We begin with a 70-residue minibinder that lays its second and third helices against a mostly helical surface of its target, an HTH crp-type domain-containing protein.

The target's sequence is: MRNASDVIRTVSRHTLAYMLFSISEMFRNYEEFDPMDLLIVHAILNANVINVMNDPALDEKFSSIHTVEPDAIKQGVSRAALSRFLSLPLETVRRRVAGLKRRKILAETKAGLIVTEQNAFRFGNNHELQKTNMLLLTKLLRDLKRAGISGPDDLSAAKFAVAAKEAK

The starting binder's sequence is: SAVERAVEFARKEIKGVDSKVAKSLLVTIELLASEPNNDEYDIALIKHLLRRLMQKYFGLSKEETEKRLS

Predicted complex (target, then binder):
Amino acid sequence: MRNASDVIRTVSRHTLAYMLFSISEMFRNYEEFDPMDLLIVHAILNANVINVMNDPALDEKFSSIHTVEPDAIKQGVSRAALSRFLSLPLETVRRRVAGLKRRKILAETKAGLIVTEQNAFRFGNNHELQKTNMLLLTKLLRDLKRAGISGPDDLSAAKFAVAAKEAK
Amino acid sequence: SAVERAVEFARKEIKGVDSKVAKSLLVTIELLASEPNNDEYDIALIKHLLRRLMQKYFGLSKEETEKRLS
């Protein structure tokens, strides 16, 4: 990194672009769903695989495009937890979940909601979305590298803590 | 460049396409293609999206699509 100064706005611009291109790609792949339904489904997908993300053995077992996480290993998530996480009214989450269950996208377990591995829309197993997101992530990493940010040490928490104090 | 010619072709063809998704995809392609200093990885991303646009929404064959991208 050539510049020891604050890079927070450069990072913010590139991460914003990544998020918007990725979200736009999701919308294009699921045009029959409105954005709120897509947000809820993907929050449930994320919650369903927290245990996989935190366990190196499970992560390796289910790492490739060919190995879909089975429903049996998924962590369920409650409607109340989704409401708190997404900052959506609980009544909104309940109504949207009911519709998604009717469409056979979600199922109920004792621990809460899961997105089923066999849902007809391939939520959690959309290969085109997964491949495009890999390419978008590559662009993000390369854009940051061109800006002098080659790894986490260029973004250390101490640098962010100092920048946050100065902004106030 | 091959990307520039493919984008110009797409701008003409999109006018006959009745799909919000195709139009959204073209906007993304145009934004990415307009960046300066696109490297081989950036070009691969742009071509990946152009292949989808041409094959799925313009109805081109795989062979026709690759011709347009070469």
């Amino acid at each position: 990194m050539r510049n020891a100064s604050d890079v927070i706005r450069t990072v913010s611009r590139h991460t914003l672009a990544y998020m918007l291109f990725s979200i736009s790609e999701m919308f294009r792949n699921y045009e029959e769903f409105d954005p709120m339904d897509l947000l809820i489904v993907h929050a449930i997908l994320n919650a369903n695989v927290i245990n996989v993300m935190n366990d190196p053995a499970l992560d390796e077992k289910f790492s490739s495009i060919h190995t879909v996480e089975p429903d049996a290993i998924k962590q369920g998530v409650s409607r109340a937890a989704l409401s708190r996480f997404l900052s959506l009214p609980l009544e909104t989450v309940r109504r949207r979940v009911a519709g998604l269950k009717r469409r056979k996208i979600l199922a109920e377990t004792k621990a809460g909601l899961i997105v089923t591995e066999q849902n007809a829309f391939r939520f959690g197993n959309n290969h085109e979305l997964q491949k495009t997101n890999m390419l978008l992530l590559t662009k993000l990493l390369r854009d940051l590298k061109r800006a002098g940010i080659s790894g986490p040490d260029d973004l250390s928490a101490a640098k962010f803590a100092v920048a946050a104090k100065e902004a106030k | 460049s091959a990307v520039e010619r493919a984008v110009e072709f797409a701008r003409k063809e999109i006018k006959g396409v009745d799909s919000k998704v195709a139009k959204s995809l073209l906007v993304t392609i145009e934004l990415l293609a307009s960046e300066p200093n696109n490297d081989e990885y950036d070009i691969a991303l742009i071509k990946h999206l152009l292949r989808r646009l041409m094959q799925k929404y313009f109805g081109l064959s795989k062979e026709e699509t690759e011709k347009r991208l070469s």

Every structure and every change in binding here is computed, not measured.

From the binder's second helix, Val21, Ser24, Leu25 and Thr28 gather around target Arg28, while Thr28, Leu31 and Leu32 cover target Phe21. In the following loop, Glu35 and Asp39 form salt bridges to the target's basic patch of Lys139, Arg142 and Arg146. Along the third helix, Tyr41, Leu45 and His48 follow the target from Arg142 back past Leu135, and binder Arg52 pairs with target Glu25 and Glu128. This design is our first reference, meaning the best so far, on which each trial is built and against which it is judged. Edits are always in the binder.

The first trial, T28S, makes no appreciable difference in silico. Serine, like threonine, rests on target Phe21 and hydrogen-bonds to Arg28, so the extra methyl group seems dispensable. We keep Thr28.

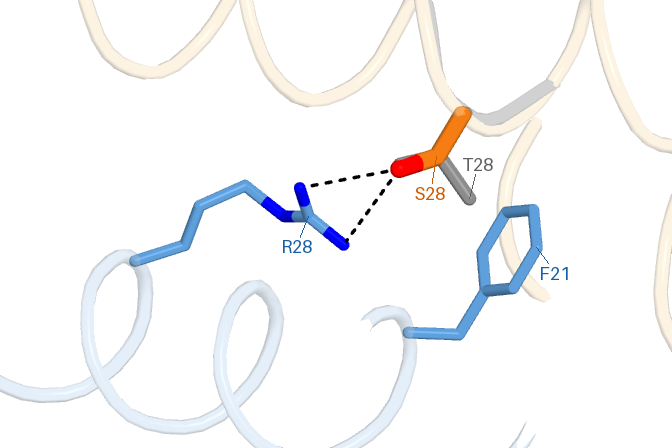
T28S beside target Phe21 and Arg28, with the old side chain gray, the new one orange and the target's residues blue. Each close-up shows one of several predicted models, with close polar atoms joined by dashes; the description keeps to bonds found in a majority of the models.

Next, V21R+L25E+L31Y gives a large predicted loss. The original hydrophobic side chains lay against target Arg28, Glu31 and Phe21. Charged or polar replacements may spoil that fit, but the variant cannot be placed reliably, and no single edit can be blamed.

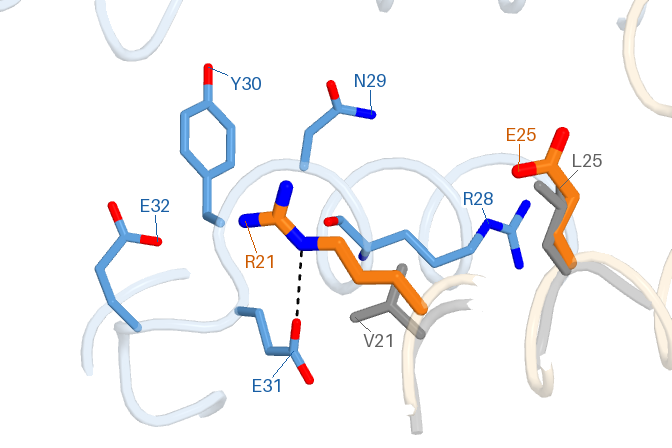
V21R and L25E near target Arg28 through Glu32.

R52K is disfavored by the calculation. Lysine keeps the salt bridge to target Glu25 but gives up Glu128 and Thr132, and binder Leu31 loses touch with target Phe21. In this pose, the shorter side chain apparently cannot span both acids.

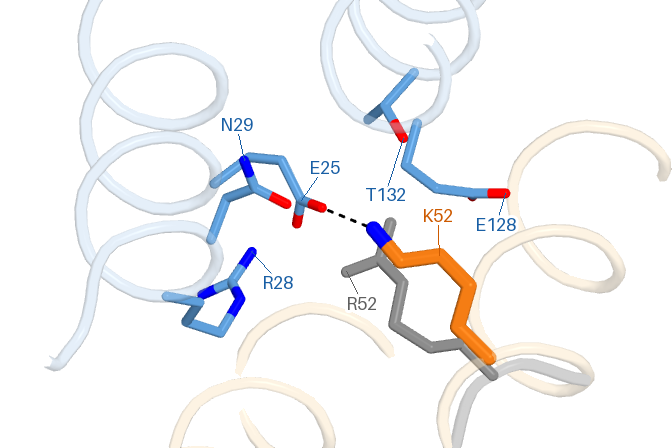
R52K among target Glu25, Arg28, Glu128 and Thr132.

L49F, in the third helix, comes out about even in the calculation. Leucine only grazes target Glu25 and Thr132, whereas phenylalanine settles against Thr132. Meanwhile binder Tyr41 leaves target Thr138 and binder His48 loses its hydrogen bond to target Glu128, perhaps cancelling any benefit. The reference stands.

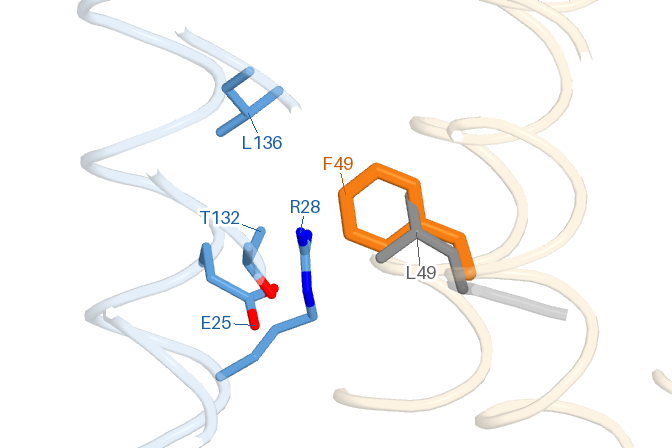
L49F with target Glu25, Arg28, Thr132 and Leu136.

V21A+Y41H+A44K is predicted to stabilize the complex. Alanine retains valine's contacts with target Arg28 and Glu31. Where tyrosine leaned on target Thr138 and Arg142, histidine also reaches Leu135 and Lys139, and hydrogen-bonds to the Leu135 backbone. Binder Lys44 now rests on Leu135 too, where alanine had no lasting contact, and binder Asp42 gains a salt bridge to target Lys139. The smaller polar ring may seat the third helix better, though the edits share the credit. All three go into the reference.

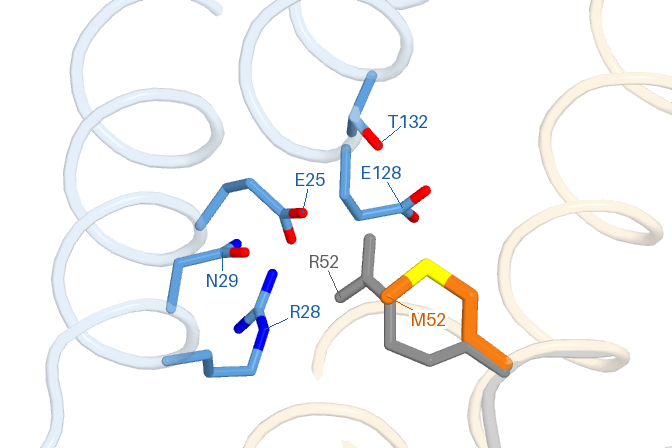
R52M from the preceding trial, laid onto the earlier design's pose near target Glu25, Glu128 and Thr132.

That result has a companion we need to step back for. The fifth trial, run on the starting design just before V21A+Y41H+A44K, is S24E+T28I+R52M, and it is predicted to destabilize the complex greatly. It removes the hydroxyls that hydrogen-bonded to target Arg28 and the charge that paired with Glu25 and Glu128. No dependable pose emerges, so we can only infer that shedding these polar anchors together is costly. None of those edits is kept, and we continue from the sixth trial's V21A+Y41H+A44K.

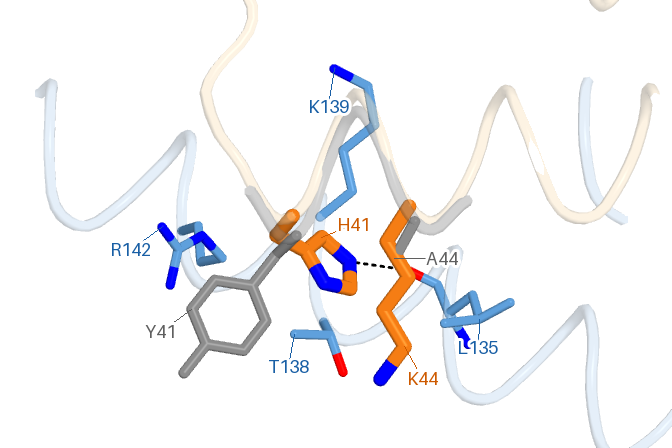
Y41H and A44K against target Leu135, Thr138, Lys139 and Arg142.

With V7I+L32I we get a predicted gain. Binder position 7, in the first helix, has no lasting target contact either way, and Ile32 touches target Phe21 and Lys139 just as leucine did. Binder Arg52 even loses its hydrogen bond to target Thr132, so the contacts do not explain the result. Both edits are carried forward.

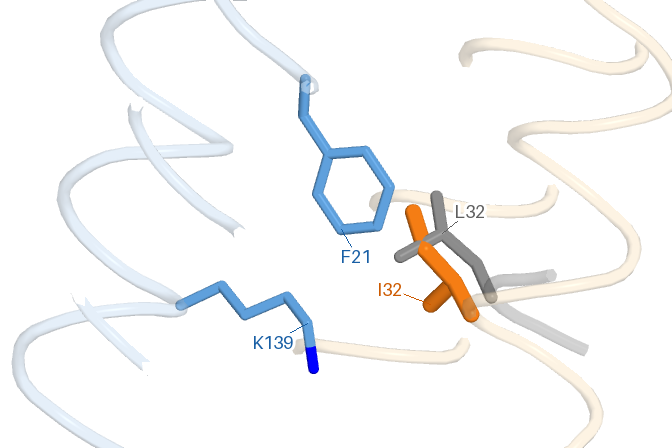
L32I with target Phe21 and Lys139.

L25I+R52A underperforms in silico. Isoleucine still lies on target Arg28, but alanine cannot reach Glu25 or Glu128, and binder Ser24 and Thr28 each lose some hold on target Arg28. The missing salt bridges are the likeliest cause, although the trial does not separate the edits.

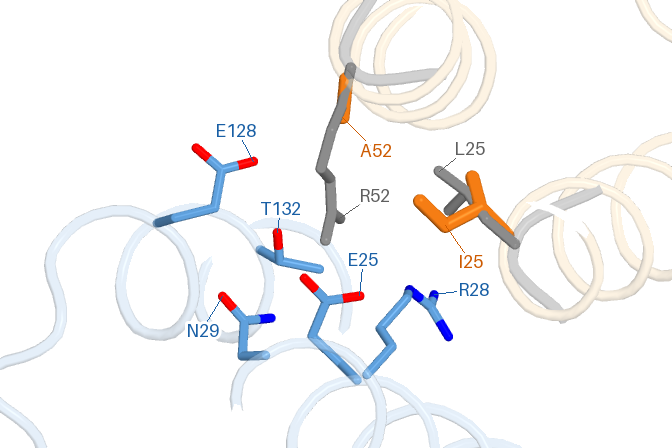
R52A and L25I near target Glu25, Arg28, Glu128 and Thr132.

R52K, tried on the current reference, is predicted to be roughly neutral. This time lysine bridges both target Glu25 and Glu128, and hydrogen-bonds to Thr132. Set beside the earlier lysine trial, this suggests that engaging both acids matters more than which basic residue does it. Arg52 stays.

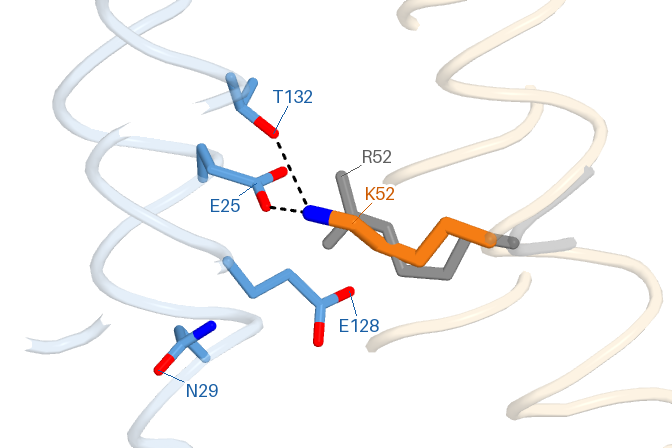
R52K with target Glu25, Asn29, Glu128 and Thr132.

L49F also returns, and is favored by the calculation. Phenylalanine again turns a glancing touch on target Thr132 into proper packing, but now nothing is lost elsewhere, and binder Arg52 regains its hydrogen bond to that threonine. The value of the larger ring seems to depend on the surrounding sequence. Phe49 joins the reference.

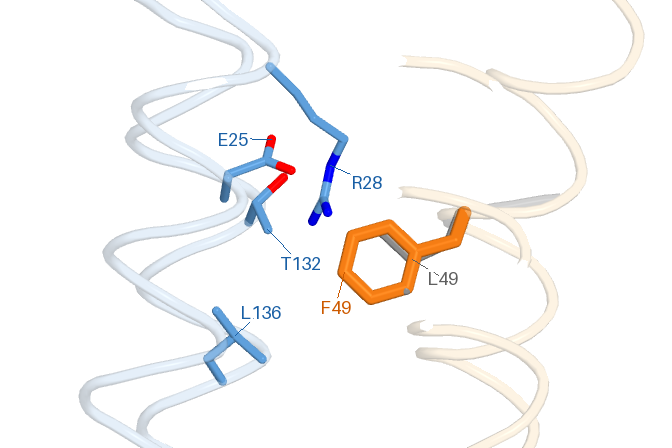
L49F beside target Glu25, Arg28, Thr132 and Leu136.

R5K leaves the prediction essentially unchanged. This first-helix position keeps its charge and engages the target in neither form. The edit is not retained.

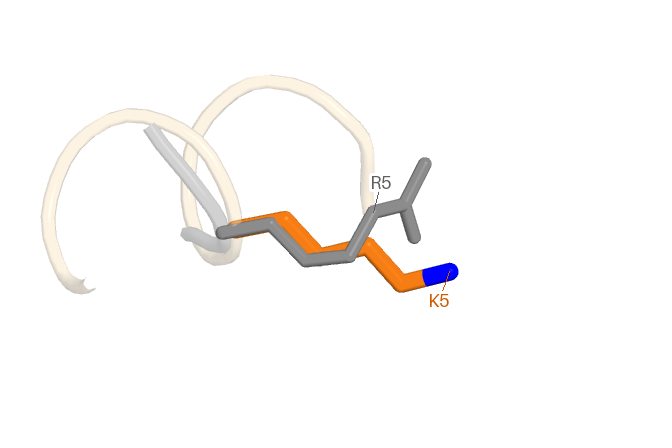
R5K, with no target residue near enough to draw.

H41Y+F49L is strongly disfavored by the calculation. Tyrosine keeps target Thr138 and Arg142 but forfeits histidine's packing and backbone hydrogen bonds at Leu135 and Lys139, while leucine merely brushes Thr132. Binder Asp42 loses its bridge to target Lys139, and new contacts from binder His48 do not compensate. Undoing Phe49 alone would give back only a moderate gain, so the size of this loss suggests that His41 matters too.

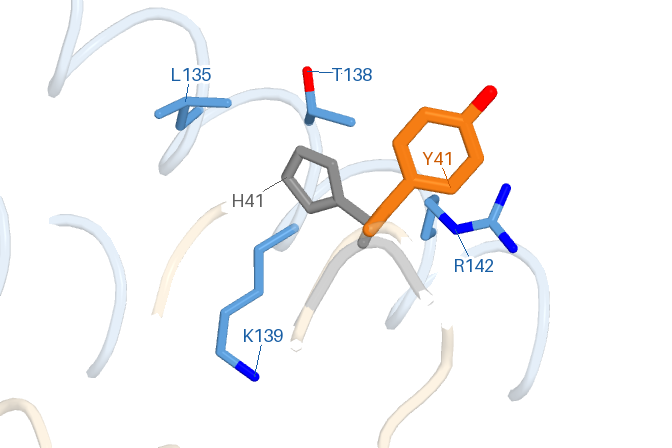
H41Y against target Leu135, Thr138, Lys139 and Arg142.

For H41E+L45F, the predicted loss is large. Phenylalanine touches target Leu135, Leu136 and Lys139 as leucine did, but glutamate retains only Arg142. Binder Asp42 switches from target Lys139 to Arg142 and Arg146, binder Lys44 leaves target Leu135, and binder His48 loses its hydrogen bond to target Thr132. Either the lost ring or the added bulk could be unseating the third helix.

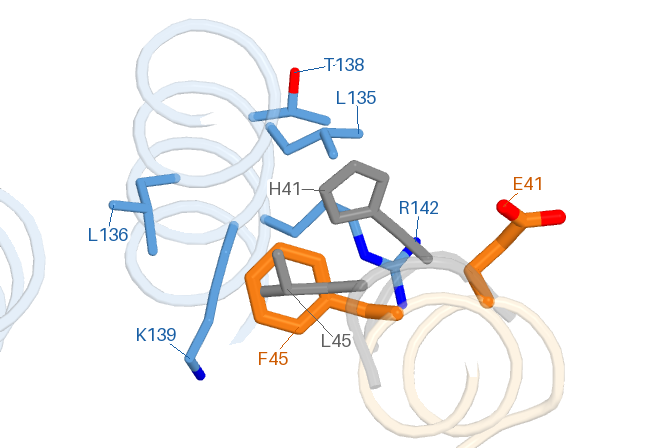
L45F and H41E with target Leu135, Leu136, Thr138, Lys139 and Arg142.

K62D performs about as well as the reference in silico. This fourth-helix position makes no sustained target contact before or after, which probably explains why reversing its charge is tolerated. We keep lysine.

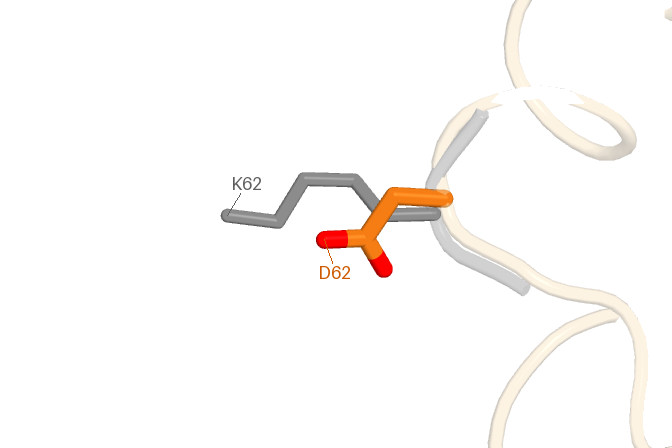
K62D, with no target residue within drawing distance.

H41V+H48M is predicted to destabilize the complex. Valine touches only target Thr138 and Lys139, and methionine lies against Thr132 and Leu135, but neither reproduces the hydrogen bonding of the histidine it replaces. Binder Thr28 and Ile32 also slip off target Phe21 and Lys139, respectively. Hydrophobic contact alone appears a poor substitute for this pair.

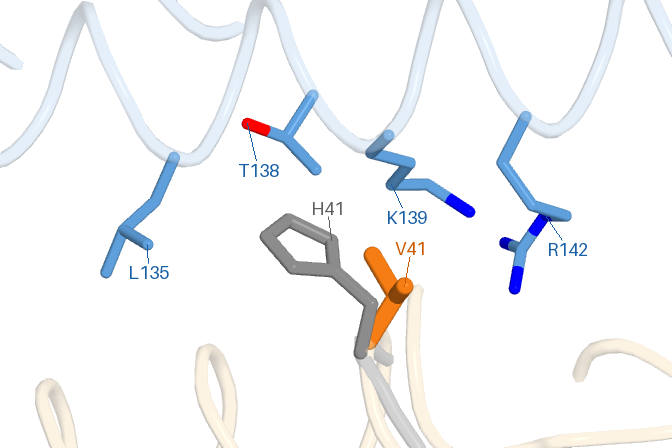
H41V near target Leu135, Thr138, Lys139 and Arg142.

A21V+I32L+H41D underperforms by a wide margin in silico. The restored valine and leucine keep the same target partners. Aspartate gains a salt bridge to target Arg142 but abandons Leu135 and Lys139, and binder Asp42 loses its bridge to that lysine. A complementary charge seemingly cannot replace histidine's fit, though the two reversions may contribute.

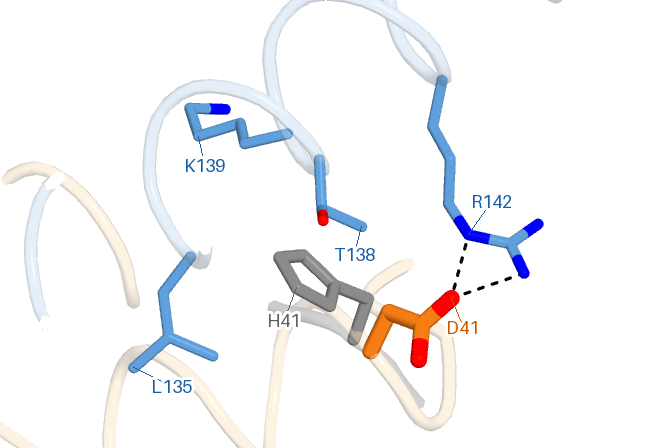
H41D beside target Leu135, Thr138, Lys139 and Arg142.

S24Q+N37S brings a predicted loss. Glutamine still lies against target Arg28 but lacks serine's hydrogen bond, perhaps because it is too long. In the binder's loop, Ser37 drops asparagine's faint contact with target Arg146, and binder Ile32 parts from target Lys139. Either edit could be responsible, and neither is kept.

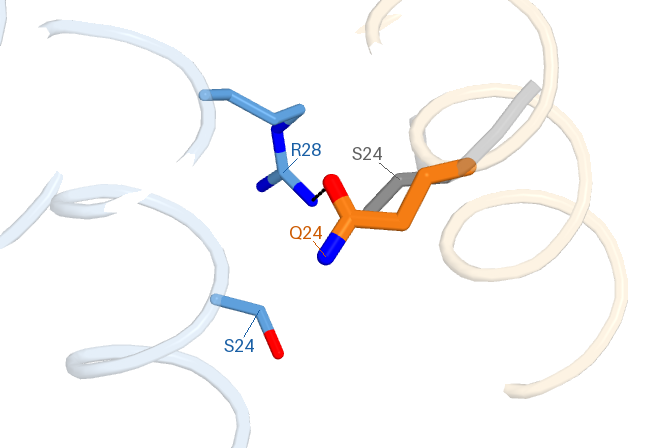
The binder's S24Q edit with the target's own Ser24 and Arg28.

The best design overall therefore carries V7I+V21A+L32I+Y41H+A44K+L49F. It far outperforms the start in silico, and its interface is predicted with confidence.

Its sequence is: SAVERAIEFARKEIKGVDSKAAKSLLVTIELIASEPNNDEHDIKLIKHFLRRLMQKYFGLSKEETEKRLS

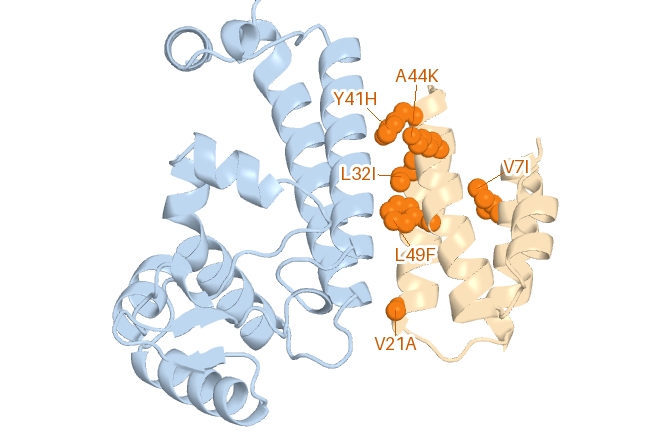
The final complex, with the target pale blue, the binder pale orange and the side chains that differ from the start as orange spheres.

So what does this target want? The predictions favor a third helix with histidine at binder position 41, hydrogen-bonding to the target backbone at Leu135 and Lys139, and a positive side chain at position 52 that reaches both target Glu25 and Glu128. Between them, binder Lys44, Leu45 and His48 cover target Leu135, and Phe49 helps against target Thr132 in the later sequence context. Binder Glu35, Asp39, Glu40 and Asp42 answer the target's basic patch. On the second helix, the favored pattern is small hydroxyl side chains at 24 and 28 for target Arg28, with hydrophobic ones at 21, 25 and 32 against target Arg28 and Phe21.

The predictions argue against removing the charge at binder position 52, lengthening Ser24, putting charges on the second helix's hydrophobic face, or exchanging His41 for tyrosine, valine or an acid. Those warnings come from combined edits, so each is an inference, and the repeated trials show that the same edit can fare differently once the rest of the binder changes.